The target is bacterial ribose 5-phosphate isomerase B.

Target sequence: MEKKCVMANDHGAVELAGKLRKHLEDLGYSVTYLGTDNPDVSVDYPRQAEKAVEEYRRGGYDFGVLLCGTGIGISIAANKFHGIRCALCQDTYTATMTKKHNNANFIAFGGRVEYKEDPLKILDAYLSSEFEGGRHQRRINEITEIERHC

Starting minibinder sequence: MTPEEQYLAAHAAYREASDGVRERGNQLAATAKGKGDRRALSKELMAQTSARLDRLAQEKFDALQRYQRSLQ

In silico complex, binder last:
């Protein structure tokens, strides 16, 4: 089975994006990289979120990775797209739980964040976790209903 | 053109310009002789392109508002 993800970042996360991309490639993922490599050229994080979601929606992707300075702005923008559940995770616990309980299809990081746990390990926790279904699926259906009314 | 078509065209124009600036920025990062050189060349790129990007972004936003009004 081919493992595929889409990745995008703004100028605030060039170094971290590079580290996460290499890590995913070392794990055997095919990474469609839509980010920027120049920290001195400003790139709008809402546009980067839009590009990544558009590519994800073409199909064949297991998940997406989004980065900006803190991860907050790009996660907010991604979550405005119907069917996207982007989780900003600060540790392995929240990365595990967002997959198990929220079935997050996007994970976000901040390139200027001083993480207490290695971001590579945070990503690994997300990748190694499986959605539990059941009552958690009911909550996701409620999120989908909210999208319909907005 | 319809209001929807005008918006889609404005969006495409902004997207193309924005992607072009990002790509040129990536080329500068790949070829610069150090952080100082990259910063100087990038500053020039932003100075040369920011007014056009701002104008295209505003035109896109204005077109979106006209399209939204046409749906009322």
């Amino acid at each position: 089975m081919e493992k595929k993800c889409v990745m995008a970042n703004d100028h605030g996360a060039v170094e971290l994006a590079g580290k996460l991309r290499k890590h995913l490639e070392d794990l055997g993922y095919s990474v469609t990289y839509l980010g920027t490599d120049n920290p001195d050229v400003s790139v709008d994080y809402p546009r980067q979120a839009e590009k990544a979601v558009e590519e994800y929606r073409r199909g064949g992707y297991d998940f997406g990775v989004l980065l900006c300075g803190t991860g907050i702005g790009i996660s907010i923008a991604a979550n405005k797209f119907h069917g996207i559940r982007c989780a900003l995770c600060q540790d392995t616990y929240t990365a595990t739980m967002t997959k198990k309980h929220n079935n997050a299809n996007f994970i976000a990081f901040g390139g200027r964040v001083e993480y207490k746990e290695d971001p590579l390990k945070i990503l690994d926790a997300y990748l190694s976790s499986e959605f539990e279904g059941g009552r958690h699926q009911r909550r996701i259906n409620e999120i989908t209903e909210i999208e319909r009314h907005c | 053109m319809t209001p929807e078509e005008q918006y889609l065209a404005a969006h495409a124009a902004y997207r193309e310009a924005s992607d072009g600036v990002r790509e040129r920025g990536n080329q500068l990062a790949a070829t610069a002789k150090g952080k100082g050189d990259r910063r100087a060349l990038s500053k020039e790129l932003m100075a040369q392109t920011s007014a056009r990007l701002d104008r295209l972004a505003q035109e896109k936003f204005d077109a979106l508002q006209r399209y939204q009004r046409s749906l009322q």

The structures and binding effects we'll discuss are all model predictions, so experiments might show something different.

## Candidate 1: R15A

The R15A variant should, by prediction, bind the target far more tightly than the starting design. On the binder's first helix, R15 makes a salt bridge with target E54, but it also lies against target R47, another positive charge. Alanine gives up the bridge and only grazes R47. Meanwhile, binder Y14 settles against R47, and binder N26 gains a hydrogen bond to the backbone of target G35. Relieving the repulsion and crowding probably outweighs the lost bridge. This becomes our baseline, the best design so far.

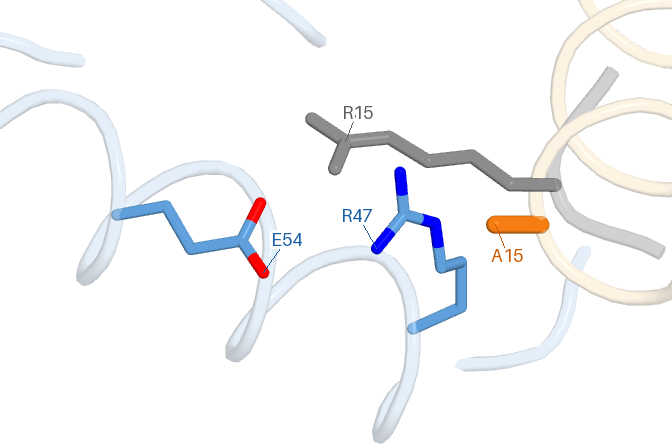
R15A beside target R47 and E54, with the old side chain in gray, the new one in orange and target residues in blue. Only one of the repeated predictions is pictured each time, with dashes for its possible hydrogen bonds; some don't hold up in repeat predictions, and the text doesn't count them.

## Candidate 2: H11N and R22P

Note that H11N with R22P is expected to weaken the complex greatly. Binder H11 hydrogen-bonds to target E50, whereas asparagine finds no lasting partner. Binder R22 bonds to the backbone of target G35 and rests on T36 and V43; proline keeps only the V43 contact and may distort the first helix. Either substitution could be responsible, and we keep neither.

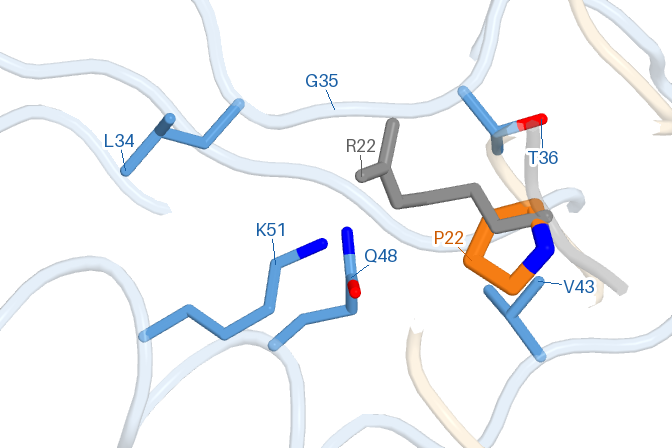
R22P with target L34, G35, T36, V43, Q48 and K51.

## Candidate 3: H11W

Following H11W, the binder is predicted to hold the target far less tightly. Like histidine, tryptophan hydrogen-bonds to target E50 and lies against it, so the contacts don't explain the loss. Perhaps the larger ring is harder to accommodate. The baseline stands.

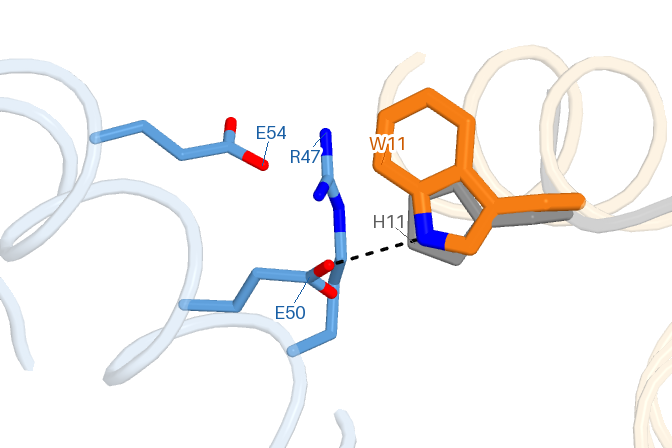
H11W with target R47, E50 and E54.

## Candidate 4: G25Q

Once G25Q is introduced, the modelled interaction weakens sharply. Binder G25, in the first helix, hydrogen-bonds through its backbone to target N38. With glutamine, the binder can't be placed reliably, so we have no new contacts to read. A plausible inference is that such a close approach leaves little room for a side chain. Glycine stays.

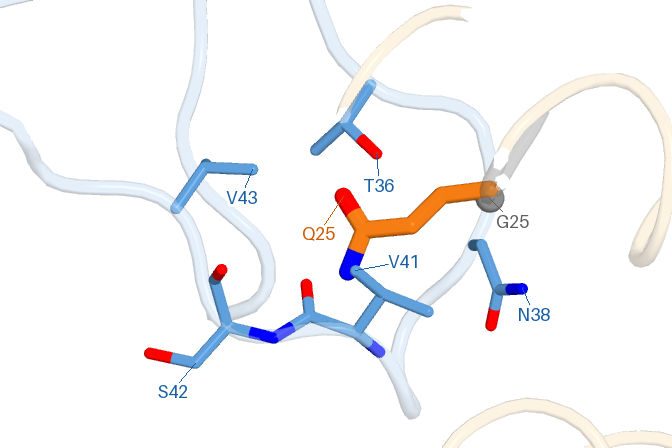
G25Q laid onto the baseline's pose, with target T36, N38, V41, S42 and V43.

## Candidate 5: R22Q and N26R

Here's what R22Q and N26R do together: they keep predicted affinity about the same. Binder Q22 still touches target V43, and it hydrogen-bonds to Q48 and K51, where arginine placed a like charge near K51. Binder R26 keeps the bond to the target's G35 backbone but trades asparagine's bonds to T36 and the D37 backbone for a salt bridge with D37. Gains and losses may cancel, and the baseline doesn't change.

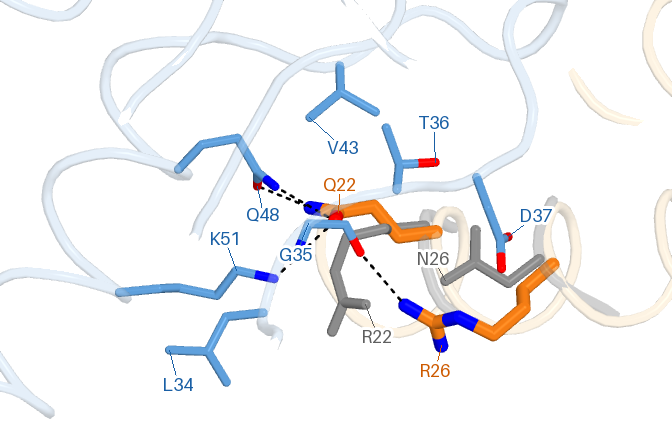
R22Q and N26R with target L34 through D37, V43, Q48 and K51.

## Candidate 6: M46R

The M46R variant is predicted to bind less tightly than the baseline. We're now on the binder's second helix, where M46 nestles against target V41 and S42. Arginine replaces that packing with a hydrogen bond to the backbone of target D40. The valine probably prefers a nonpolar neighbor to a charged one, and we keep methionine.

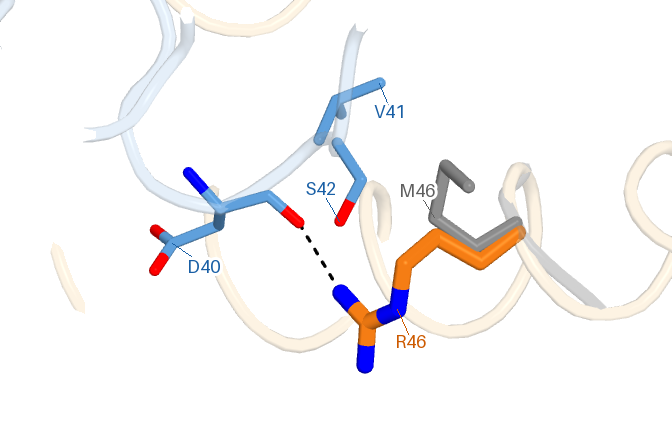
M46R with target D40, V41 and S42.

## Candidate 7: D19Y and G25N

Note that this pair, D19Y and G25N, is expected to destabilize the complex severely. In the baseline, binder D19 forms salt bridges with target R47 and K51, while binder G25 sits close to target N38. The variant has no trustworthy bound arrangement. Lost charge pairing and crowding at position 25 are both plausible causes, but we can't separate them. Neither substitution is retained.

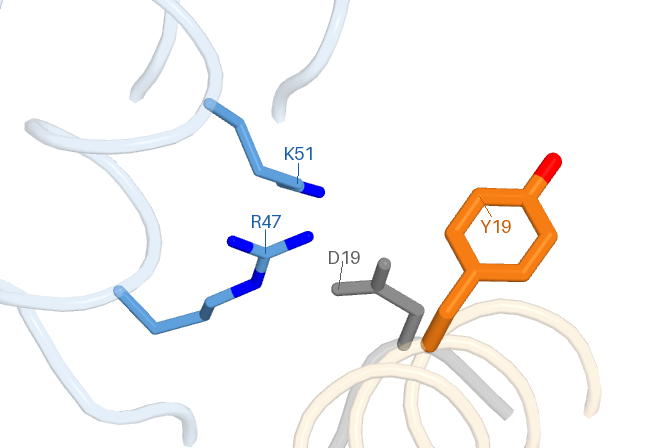
D19Y laid onto the baseline's pose, with target R47 and K51.

## Candidate 8: R38Y

Following R38Y, we expect the binder to grip the target less tightly. Binder R38, on the second helix, lies along target N38 and P39 and forms a salt bridge with D40. Tyrosine only brushes these residues. A flexible, positive side chain seems to suit this acidic loop better than a rigid, neutral ring, and arginine remains.

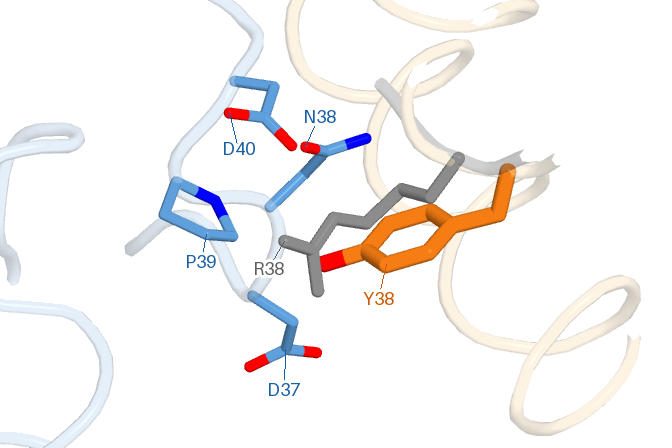
R38Y with target D37, N38, P39 and D40.

## Candidate 9: N26R

Once N26R is introduced alone, the computed interaction becomes much weaker. Binder N26 hydrogen-bonds to target T36 and to the backbone of G35 and D37; arginine makes only a glancing contact with D37. The short amide appears well matched to this loop, and we keep it. Recall that the same substitution was tolerated alongside R22Q, which suggests that Q22 compensates for it, perhaps by letting R26 reach its partners.

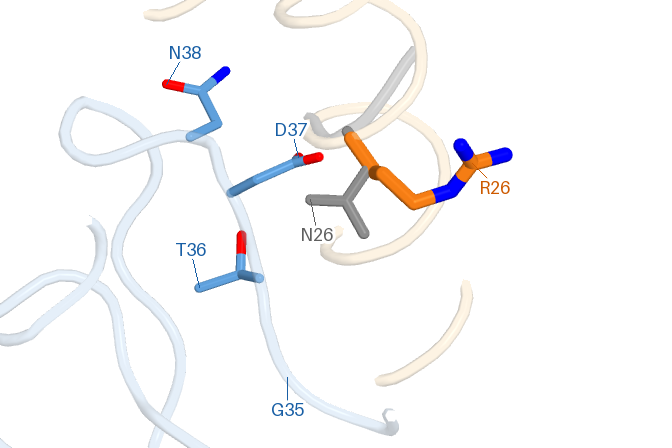
N26R with target G35, T36, D37 and N38.

## Candidate 10: S42N

Here's what S42N does to this binder: it lowers predicted affinity steeply. On the second helix, binder S42 hydrogen-bonds to target N38 and rests against D40. Asparagine can form hydrogen bonds too, but its extra length may not fit. That remains a guess, because the variant's position on the target is uncertain. Serine stays.

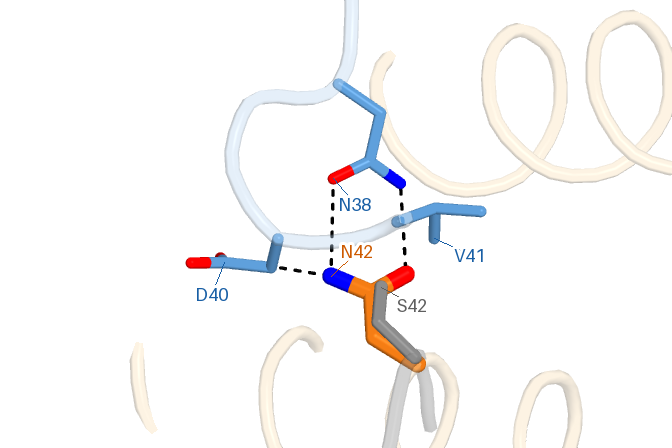
S42N with target N38, D40 and V41.

## Candidate 11: S18M

The S18M variant should, in the model, bind about as well as the baseline. Binder S18, in the first helix, hardly reaches target R47, while methionine stretches across V43, D44 and R47. However, binder Y14 loses its own contact with R47, so the new packing may simply displace the old. We don't carry it forward.

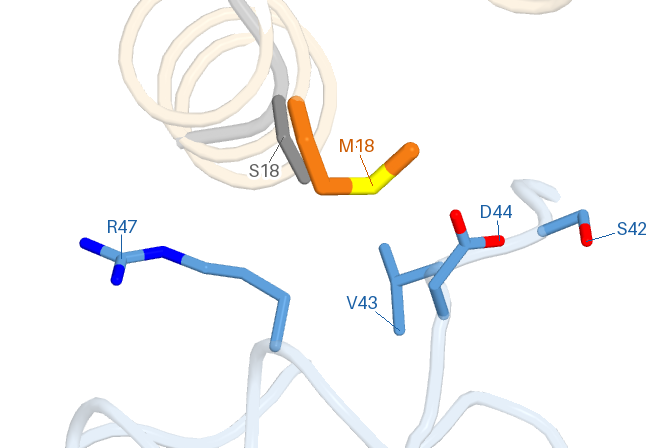
S18M with target S42, V43, D44 and R47.

## Candidate 12: L28I and A29T

Note that L28I with A29T is expected to strengthen the complex. Both lie near the end of the binder's first helix, and position 28 only skims target N38 with either side chain. Binder A29 touches target D37 and N38, whereas threonine hydrogen-bonds to the side chain and backbone of D37.

Elsewhere, binder R22 loses its bond to target G35, and binder N26 its packing against target T36. The new hydroxyl is the likelier source of the gain, though neither substitution is tested alone. Both enter the baseline.

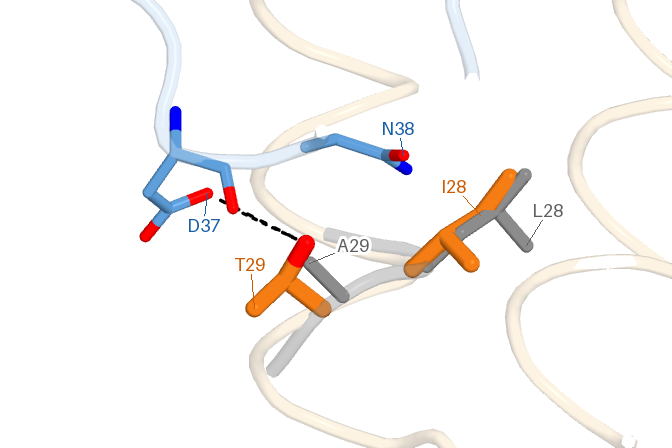
A29T and L28I with target D37 and N38.

## Candidate 13: I28M and T29I

Following I28M and T29I, binding is predicted to be far weaker. Binder position 28 still scarcely meets target N38. Isoleucine at 29 is branched like threonine and touches target D37 and N38, but it has no hydroxyl, and the hydrogen bonds to D37 disappear. The contacts that binder R22 and N26 just lost return, apparently without making up the difference. This again points to T29, although M28 may contribute. We keep I28 and T29.

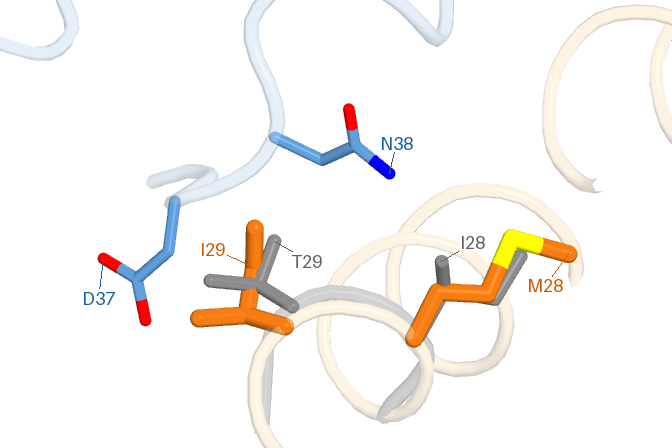
T29I and I28M with target D37 and N38.

## Candidate 14: Y14Q

Once Y14Q is introduced, the modelled interaction weakens. Binder Y14 hydrogen-bonds to target D44 and leans on R47, while glutamine is left with a faint contact to D44. Binder R22 regains its bond to the target's G35 backbone, but tyrosine's reach and broad ring seem to matter more. Tyrosine stays.

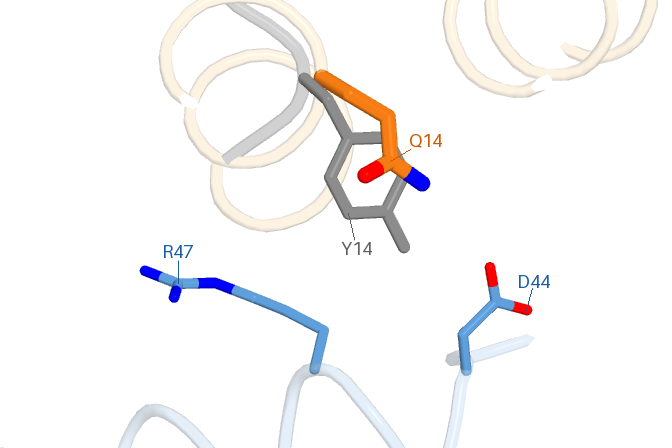
Y14Q with target D44 and R47.

## Candidate 15: D19V

Here's what D19V does: it greatly lowers computed affinity. In the current baseline, binder D19 forms a salt bridge with target R47 and lies against K51. Valine has no stable target contact. Binder K60 now comes near the like-charged R47, and binder N26 and T29 lose hydrogen bonds to the target loop. A negative charge facing this basic patch probably helps seat the whole helix, and we retain it.

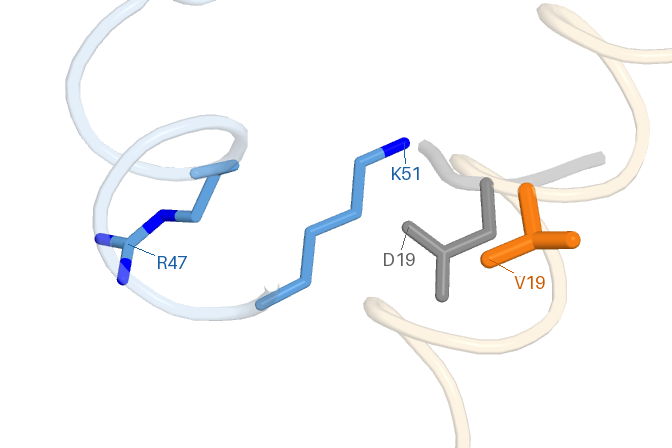
D19V with target R47 and K51.

## Candidate 16: R22K

The R22K variant is predicted to bind more tightly than the baseline. Binder R22 rests on target G35, T36 and V43. Lysine keeps the T36 and V43 contacts and adds a hydrogen bond to the backbone of target L34. Its positive charge is still near target K51, so the gain more likely reflects the new bond than any relief of repulsion. K22 joins the baseline.

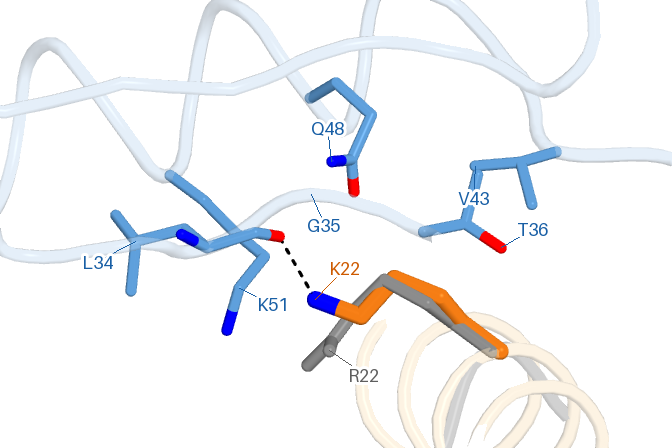
R22K with target L34, G35, T36, V43, Q48 and K51.

## Candidate 17: A15L

Note that A15L is expected to weaken the complex greatly. By now, binder A15 sits against target R47, and leucine does too. The differences are among its neighbors: binder H11 loses its hydrogen bond to target E50, while binder Y14 and D19 lose their packing against target R47 and K51, respectively. The added bulk probably disturbs how the helices meet. Alanine stays.

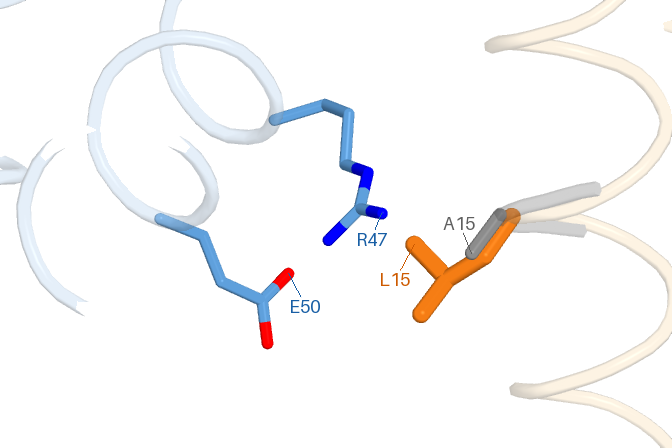
A15L with target R47 and E50.

## Candidate 18: H11K

Following H11K, the binder is predicted to hold the target about as tightly as the baseline does. Histidine's hydrogen bond and packing with target E50 give way to a salt bridge from lysine. These appear to be comparable ways of engaging the same carboxylate, and the baseline keeps H11.

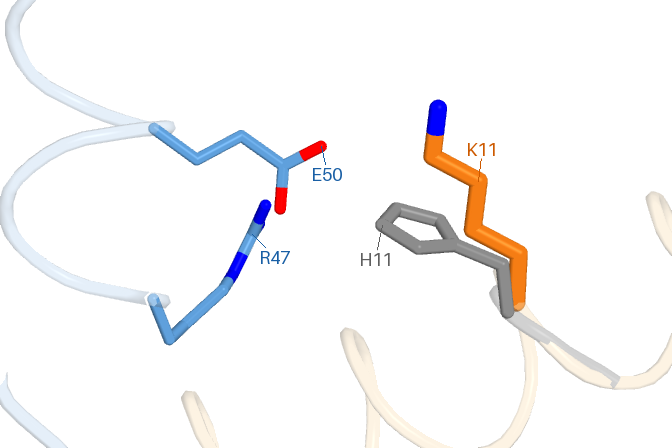
H11K with target R47 and E50.

## Candidate 19: A15E

Once A15E is introduced, the predicted interaction weakens. Glutamate keeps alanine's contact with target R47 and adds a salt bridge to it, but it also approaches the negative target residues E50 and E54. This mirrors the original arginine: on a patch of mixed charge, either sign meets some repulsion. Since leucine also fares poorly, small and neutral seems the best fit, and we keep alanine.

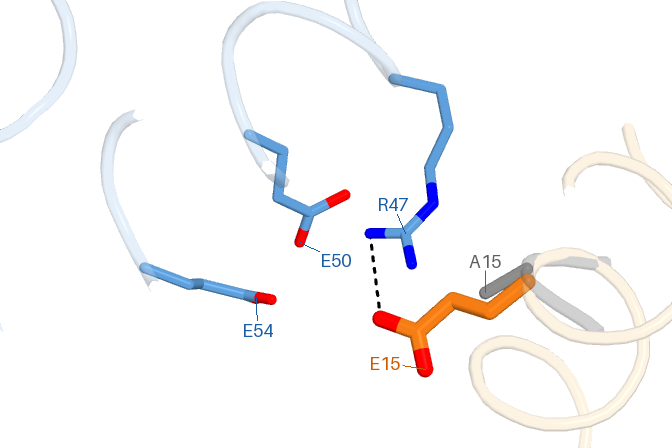
A15E with target R47, E50 and E54.

## What this target wants from a binder

The best design overall is candidate 16, which carries R15A, R22K, L28I and A29T. It is predicted to bind far more tightly than the starting design, with a confidently modelled interface.

Final sequence: MTPEEQYLAAHAAYAEASDGVKERGNQITATAKGKGDRRALSKELMAQTSARLDRLAQEKFDALQRYQRSLQ

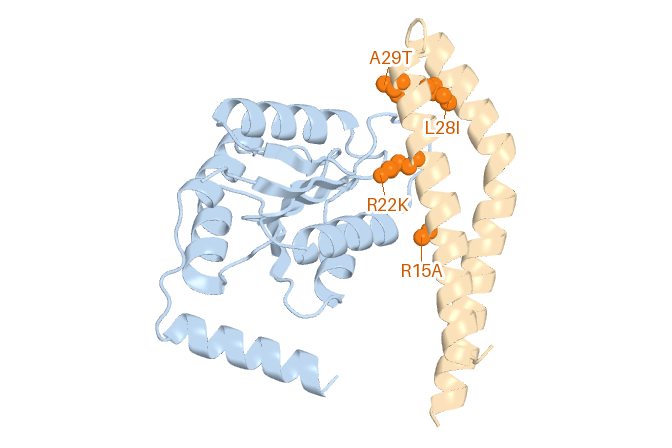
The final complex, with the target in pale blue, the binder in pale orange and the side chains that differ from the start as orange spheres.

Around the target's charged helix, the predictions favor histidine or lysine at binder position 11 for target E50, tyrosine at 14 for target D44 and R47, a small alanine at 15, and aspartate at 19 for target R47 and K51.

Along the target loop, they favor close packing and hydrogen bonds, often to the backbone. That means lysine at binder position 22, glycine at 25, asparagine at 26 and threonine at 29, the last tested only alongside I28. On the binder's second helix, they favor R38 for target D40, a compact S42 for target N38 and a nonpolar M46 for target V41.

The predictions argue against tryptophan at binder position 11, bulk or charge at 15, losing the acid at 19, and larger side chains at 25 and 42. Proline at 22 is suspect, and arginine at 26 is tolerated here only with Q22. Throughout, they favor a new contact only when it is worth more than the interactions it disturbs.